# A minibinder against a Rhodobacterales aldolase

The binder covered a largely helical surface of 2,4-dihydroxyhept-2-ene-1,7-dioic acid aldolase from Rhodobacterales, where arginines, lysines and histidines lay alongside phenylalanines. Every structure and every verdict on binding here came from computation, not experiment.

Target sequence: MTRITGTYETPNASRYLQQLCKHFGHKVEASFDETSGTIAFPAATATLAATSSALSVALDVQDPGQVARMREVIDSHLKRFAFREEFEGMAWQDA

Starting binder, 65 residues: GPPPPLTPEERERHLAFAEEIARDLAAAGLPPGFVEMQRENLQQAVSDDASREEMLEFVRAQLAD

Folding the sequences together gives this model.
């Protein structure tokens, strides 16, 4: 189990949290409110948090070989939702 | 550079386009939950001054998932 955490500074963190959770909730188990959420991907559990200024995503990845793929899943979807903010990827850190 | 802001008239046309896209997705047999999600996403994109081409690009990306 490998944990990585991404952050993205944005005034729209709650919006993106809800868009991500709602999008993936059509495919896998997900729950959320305006400031927190979880997504149960087959390869990882995502825990999301939103403040007025930042979105954070923690990924608990079962297989270390899947870490890069799971980052890209989050980054590619967030890029789609945040298309006006010139999003270039979350600031990912290994725990 | 960033796109120019939509005029009120353009905004109304782009909202109608979002509805048209949603109807096309439903007519193609896509699940109602997915169609409604795209309608909401496209309405948000219009609030962010999306062009019609950006709206189509968004939907194509959603369909490729």
């Amino acid at each position: 189990m490998t944990r990585i955490t991404g952050t993205y500074e944005t005034p729209n963190a709650s919006r993106y949290l809800q868009q991500l959770c709602k999008h993936f909730g059509h495919k896998v188990e997900a729950s959320f409110d305006e400031t927190s959420g979880t997504i149960a991907f087959p390869a990882a559990t995502a825990t999301l948090a939103a403040t007025s200024s930042a979105l954070s995503v923690a990924l608990d990845v079962q297989d270390p070989g899947q870490v890069a793929r799971m980052r890209e899943v989050i980054d590619s979807h967030l890029k789609r939702f945040a298309f006006r903010e010139e999003f270039e990827g979350m600031a990912w850190q290994d725990a | 550079g960033p796109p120019p802001p939509l005029t009120p008239e353009e905004r109304e046309r782009h909202l109608a386009f979002a509805e048209e896209i949603a109807r096309d997705l439903a007519a193609a047999g896509l699940p109602p939950g997915f169609v409604e999600m795209q309608r909401e996403n496209l309405q948000q994109a219009v609030s962010d001054d999306a062009s019609r081409e950006e709206m189509l690009e968004f939907v194509r990306a959603q369909l490729a998932d």

The binder's second helix ran from target H23 and H26 toward target R15 and F83. Its third helix lay against target R80, F81, F83 and R84, and its last residue reached target K27 and H77. Each design was made from the incumbent, the best sequence so far, and compared with it. All substitutions were in the binder.

## 1. S51Q + D65Q

S51Q + D65Q scored far below the starting binder. The terminal D65 had formed salt bridges with target K27 and R80 and hydrogen bonds with H23 and H77, whereas loop residue S51 had only grazed target R84. Losing the charge was the likelier cause, but the variant could not be placed reliably on the target.

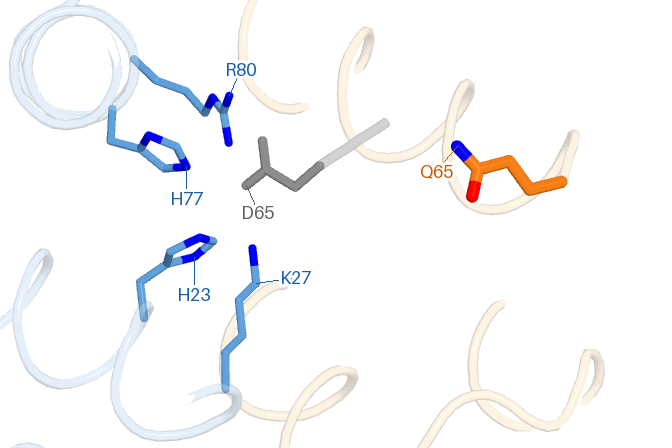
D65Q is overlaid on the earlier pose, with the old side chain gray, the new one orange and target H23, K27, H77 and R80 blue. In every panel, a dashed line is a polar contact in that particular model; the discussion ignores those that don't recur across predictions.

## 2. E40K + F58D + A61D

E40K + F58D + A61D scored far below the incumbent and gave no trustworthy pose. In helix 3, F58 had rested against target R80 and F81, and A61 against R80. The aspartates removed that nonpolar surface, while E40K put a positive charge near target K22. Either effect could have contributed.

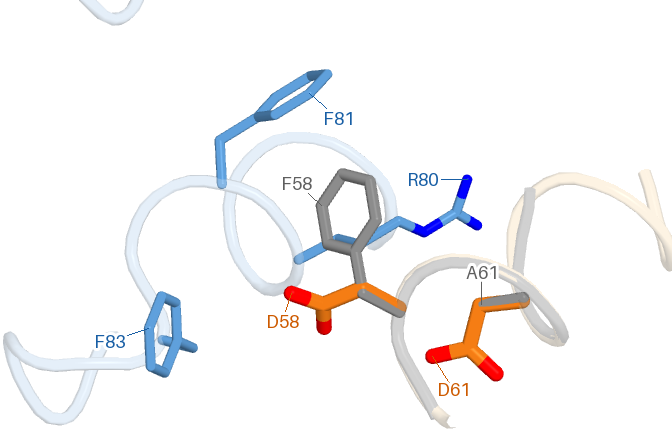
F58D + A61D is overlaid on the earlier pose beside target R80, F81 and F83.

## 3. Q44W + A45M

Q44W + A45M scored above the incumbent and replaced it. Both helix 2 positions kept their partners, W44 lying against target R15 and M45 against target F83, and binder N41 gained a hydrogen bond to target Q19. The larger side chains probably buried more surface, since an indole suits the flat face of arginine and methionine adapts well to aromatic rings.

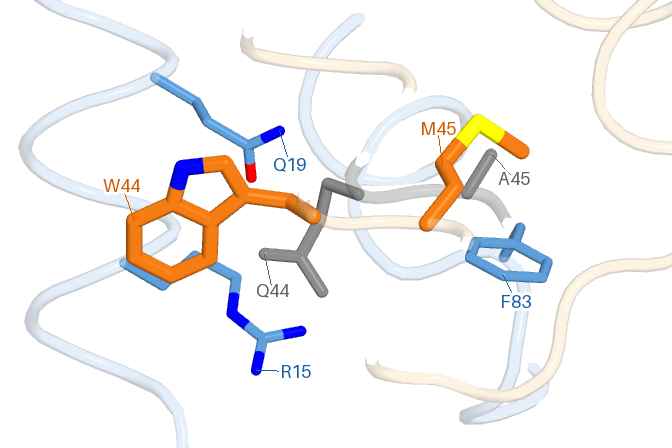
Q44W + A45M is shown with target R15, Q19 and F83.

## 4. W44D

With W44D, the design scored far below the new incumbent. Tryptophan had packed against target R15, but aspartate only brushed R15 and Q19. A complementary charge was apparently a poor exchange for a broad ring.

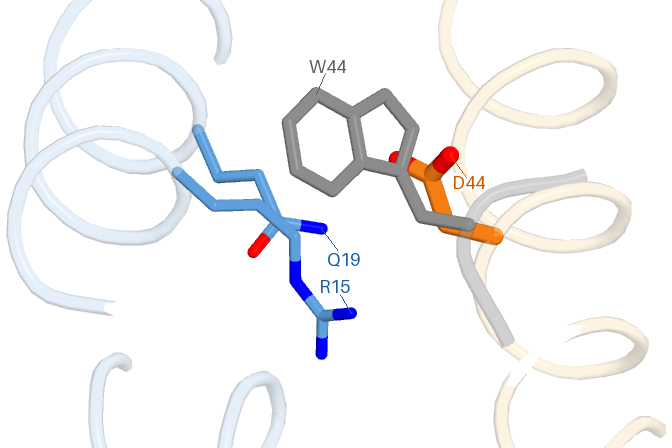
W44D is shown beside target R15 and Q19.

## 5. Q62N

Q62N scored far below the incumbent. From helix 3, glutamine had hydrogen-bonded to target H23 and R80 and packed against R80. Asparagine, shorter by a methylene, kept only the hydrogen bond to R80, which suggested that reach mattered. A new contact between binder W44 and target Q19 did not compensate.

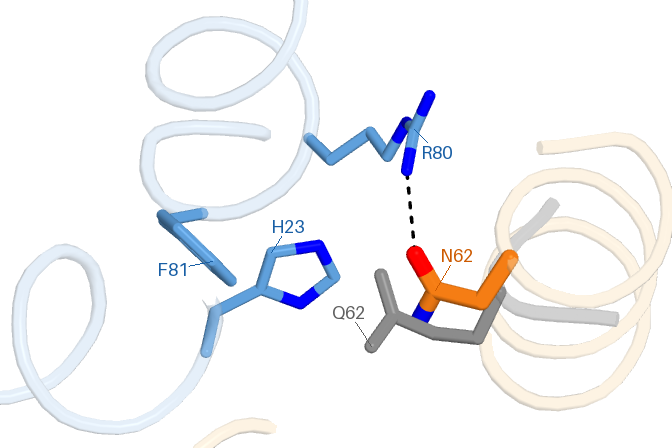
Q62N is shown with target H23, R80 and F81.

## 6. S47L + D48E + A50F

The combination S47L + D48E + A50F scored far below the incumbent, and its placement was uncertain. S47 had made no lasting contact. D48, at the end of helix 2, had engaged target R15, F83 and R84, and loop residue A50 had touched F83. Crowding around that ring was plausible, but no single substitution could be blamed.

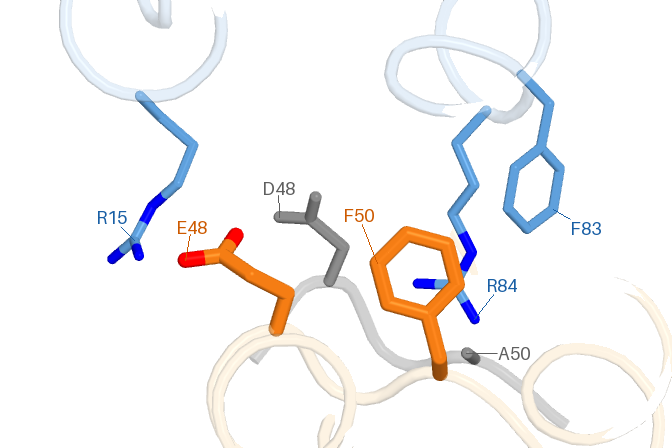
D48E + A50F is shown near target R15, F83 and R84.

## 7. D48Q

D48Q scored above the incumbent and was carried forward. Glutamine gave up the salt bridge to target R15 but preserved the packing against F83 and the backbone hydrogen bond to R84. Binder W44 now also reached target Y16 and F83, so releasing R15 may have let the indole settle more favorably.

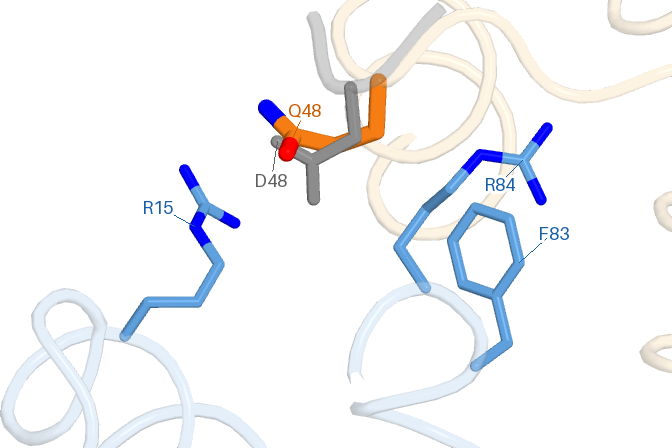
D48Q is shown with target R15, F83 and R84.

## 8. G33K + D49N

G33K + D49N scored about level with the incumbent and was not retained. In helix 2, lysine packed against target H26, which glycine had scarcely reached, without evident benefit. Loop position 49 kept its backbone hydrogen bond to target R84, an interaction that seemed not to need the acidic side chain.

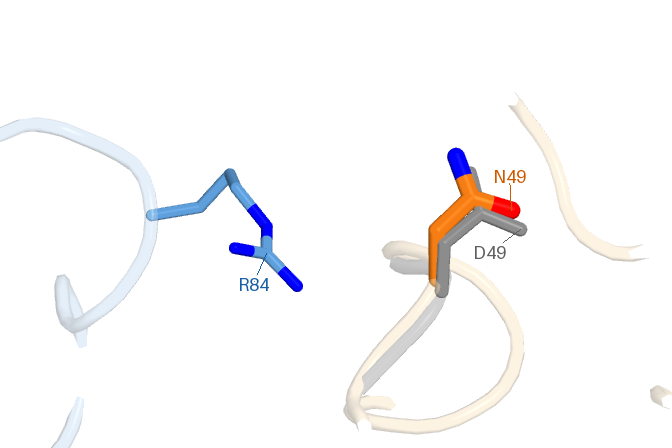
D49N is shown beside target R84.

## 9. M37V + F58D + D65G

M37V + F58D + D65G scored far below the incumbent. V37 still touched target K22 and H26 but missed H23, D58 lost the packing against target R80 and F81, and G65 offered only a backbone hydrogen bond to target K27. Binder Q62 also let go of R80, although binder F34 gained contact with H26. The retreat from R80 probably mattered.

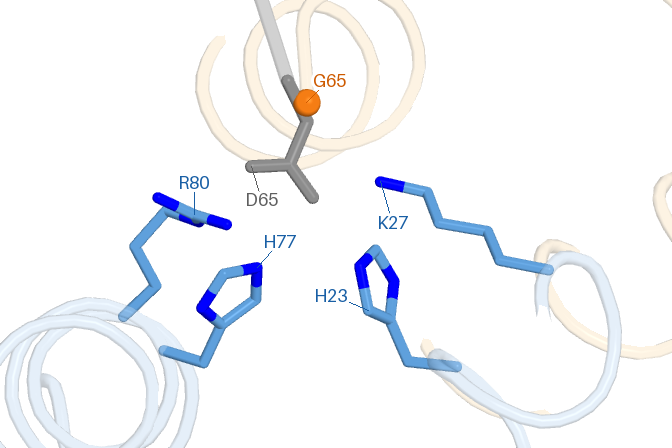
D65G is shown among target H23, K27, H77 and R80.

## 10. W44D

W44D, now made alongside Q48, scored far below the incumbent. This time aspartate formed a salt bridge with target R15 and a hydrogen bond to Q19, but the indole's packing against R15, Y16 and F83 was gone, as was the bond from binder N41 to Q19. Even well-paired polar groups seemed unable to replace the ring.

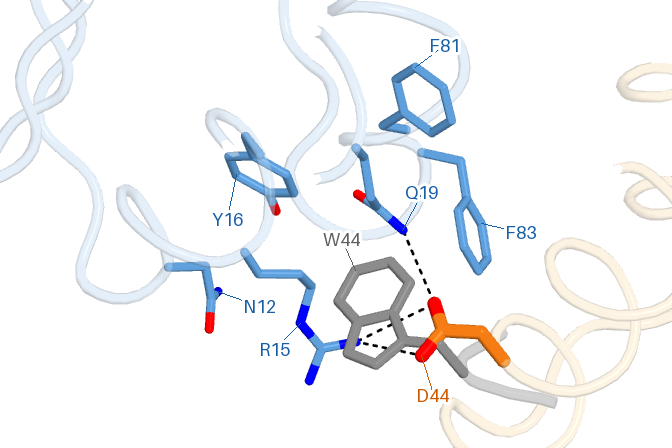
W44D is shown with target residues including R15, Y16, Q19 and F83.

## 11. F34R + W44Q

The pair F34R + W44Q scored far below the incumbent. In helix 2, R34 settled against target H26, while binder M37 lost that contact. Q44 still met target R15 but not Y16 or F83. This fitted a preference for a large aromatic at position 44, though adding arginine near a basic surface may also have hurt.

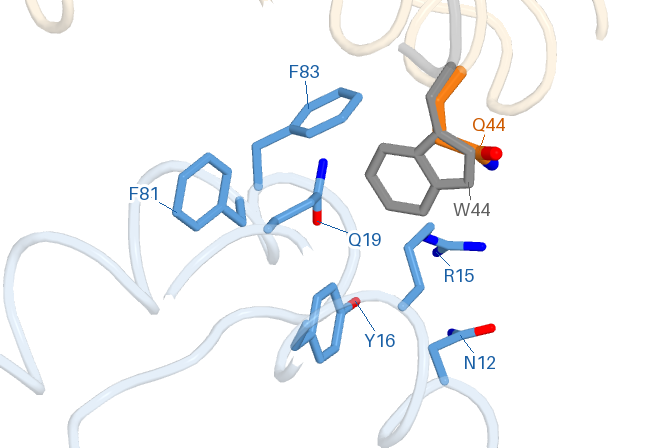
W44Q is shown with target residues including R15, Y16 and F83.

## 12. M45V + D65Y

M45V + D65Y scored far below the incumbent, with no dependable model of the complex. Valine shortened the side chain that had met target F83, and it generally suits helices less well than methionine. Tyrosine replaced the carboxylate that had paired with target K27 and R80. Their effects could not be separated.

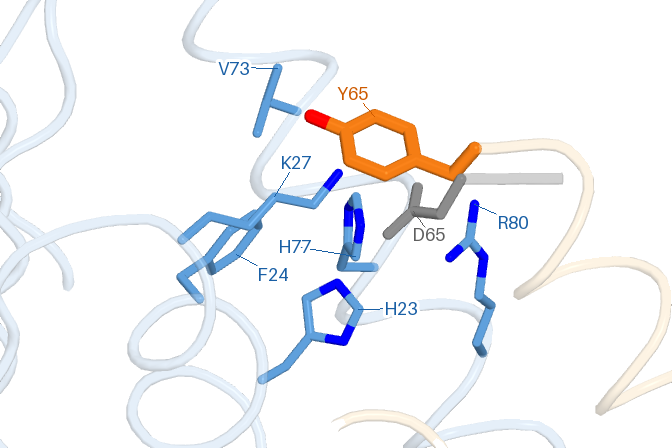
D65Y is shown among target residues including H23, K27, H77 and R80.

## 13. F34Y + M37Y + Q48Y

F34Y + M37Y + Q48Y scored below the incumbent. Y34 packed against target H26. Y37 left H26 but stayed against target K22 and H23, and it reached Q19, hydrogen-bonding to its backbone. Y48 kept glutamine's interactions and added packing against target R84. These contacts did not explain the decline.

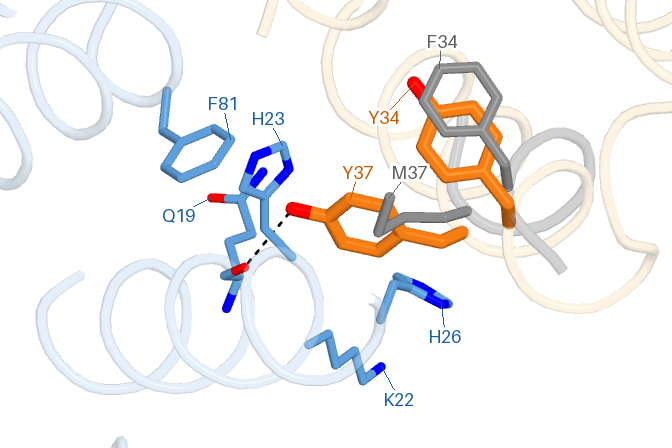
F34Y + M37Y is shown with target Q19, K22, H23, H26 and F81.

## 14. F34A + Q62M + D65T

With F34A + Q62M + D65T, the design scored far below the incumbent. Position 34 remained marginal. M62 packed against target H23, R80 and F81 without glutamine's hydrogen bonds, while T65 hydrogen-bonded to target H77 and, through backbone, K27, but made no salt bridges. The loss of polar partners for R80 offered a likely explanation.

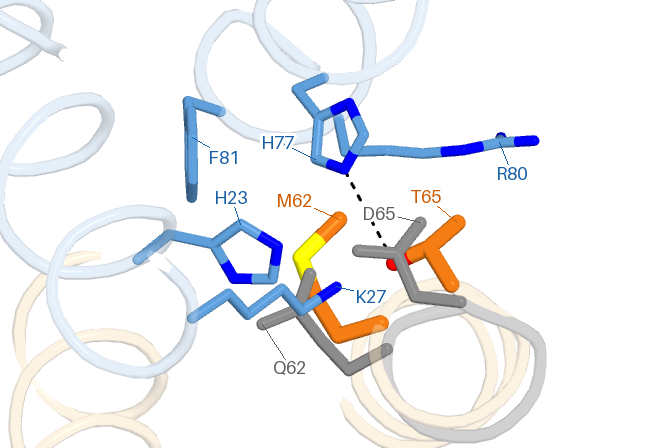
Q62M + D65T is shown with target H23, K27, H77, R80 and F81.

## 15. W44D + A50W

W44D + A50W scored far below the incumbent and could not be positioned with confidence. Both original residues had touched target F83, and W44 had also covered target R15 and Y16. Since W44D alone had been costly, the result showed only that a tryptophan in the loop did not rescue it.

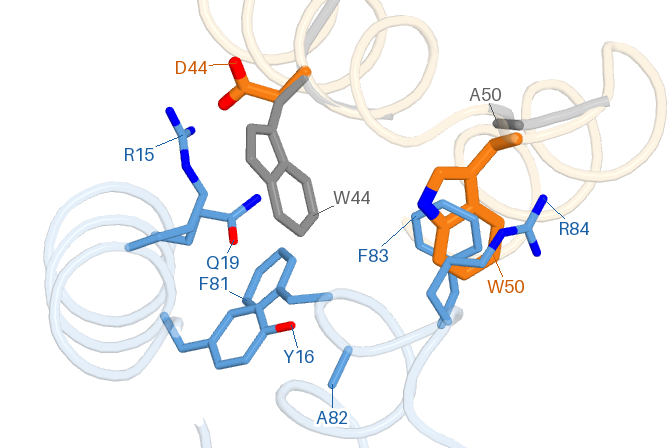
W44D + A50W is overlaid on the earlier pose near target residues including R15, Y16, F83 and R84.

## 16. G33L + N41T + A61E

G33L + N41T + A61E scored far below the incumbent. L33 hardly met target H26, and T41, in helix 2, exchanged the hydrogen bond to target Q19 for packing against F81. E61 added a salt bridge to target R80, but binder Q62 stopped packing against that arginine. The lost interactions may have outweighed the new ones.

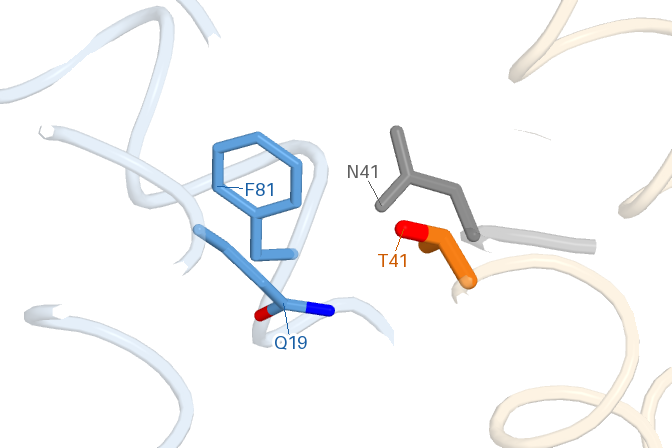
N41T is shown beside target Q19 and F81.

## 17. M37D + R52Q + Q62E

M37D + R52Q + Q62E scored above the incumbent and succeeded it. D37 lost contact with target H23 but stayed against K22 and hydrogen-bonded to H26. E62 kept glutamine's reach, bonding to target H23 while forming a salt bridge with R80. Position 52, in helix 3, had no stable contact before or after. All three substitutions made the binder more negative, which plausibly suited this basic surface, but none was tested alone.

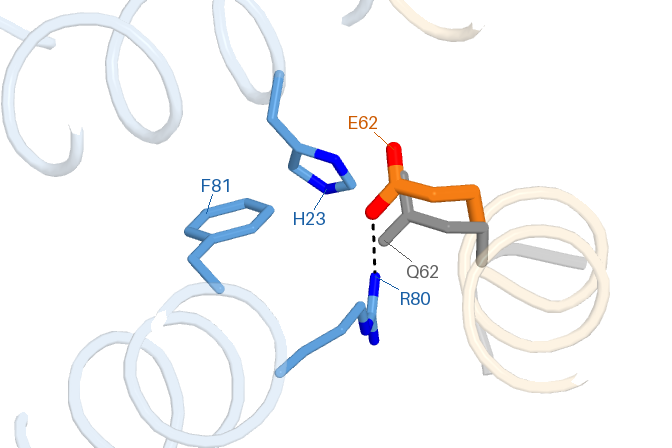
Q62E is shown with target H23, R80 and F81.

## What the target wanted

Design 17 was the best overall. It carried M37D + Q44W + A45M + D48Q + R52Q + Q62E, had a confidently predicted interface and scored far above the start.

Final binder: GPPPPLTPEERERHLAFAEEIARDLAAAGLPPGFVEDQRENLQWMVSQDASQEEMLEFVRAELAD

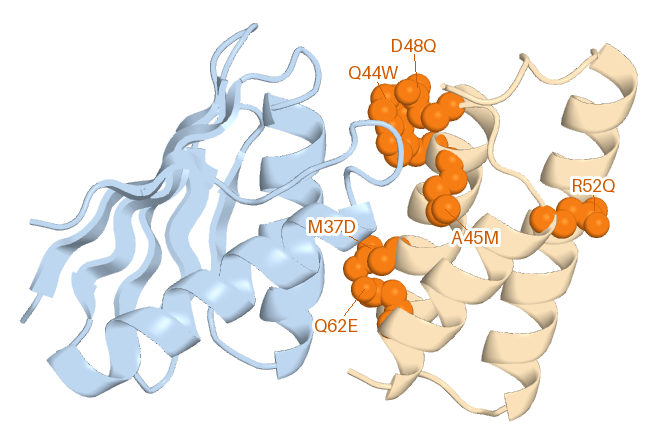
The final complex is shown with the target pale blue, the binder pale orange and the side chains that differ from the start as orange spheres.

Around target R15, F81 and F83, the predictions favored broad packing: tryptophan at binder position 44, with methionine at 45, alanine at 50 and phenylalanine at 58. The evidence was firmest for W44, although only its contact with target R15 persisted in the final model. The other three were changed only in combinations. Neutral glutamine was preferred to aspartate at 48, and asparagine at 41 supplied a hydrogen bond to target Q19.

Around target H23, K27, H77 and R80, the predictions favored polar and acidic partners: aspartate at binder position 65, and glutamate or glutamine at 62, long enough to span H23 and R80. Aspartate at 37 was accommodated beside target K22 and H26.

The clearest changes to avoid, for predicted binding, were aspartate at 44 and shortening to asparagine at 62. Combinations that removed the acid at 65, replaced the ring at 58 or enlarged the alanine at 50 also fared poorly. Despite the target's basic surface, the modelled benefit of negative charge did not extend to positions where it displaced aromatic packing.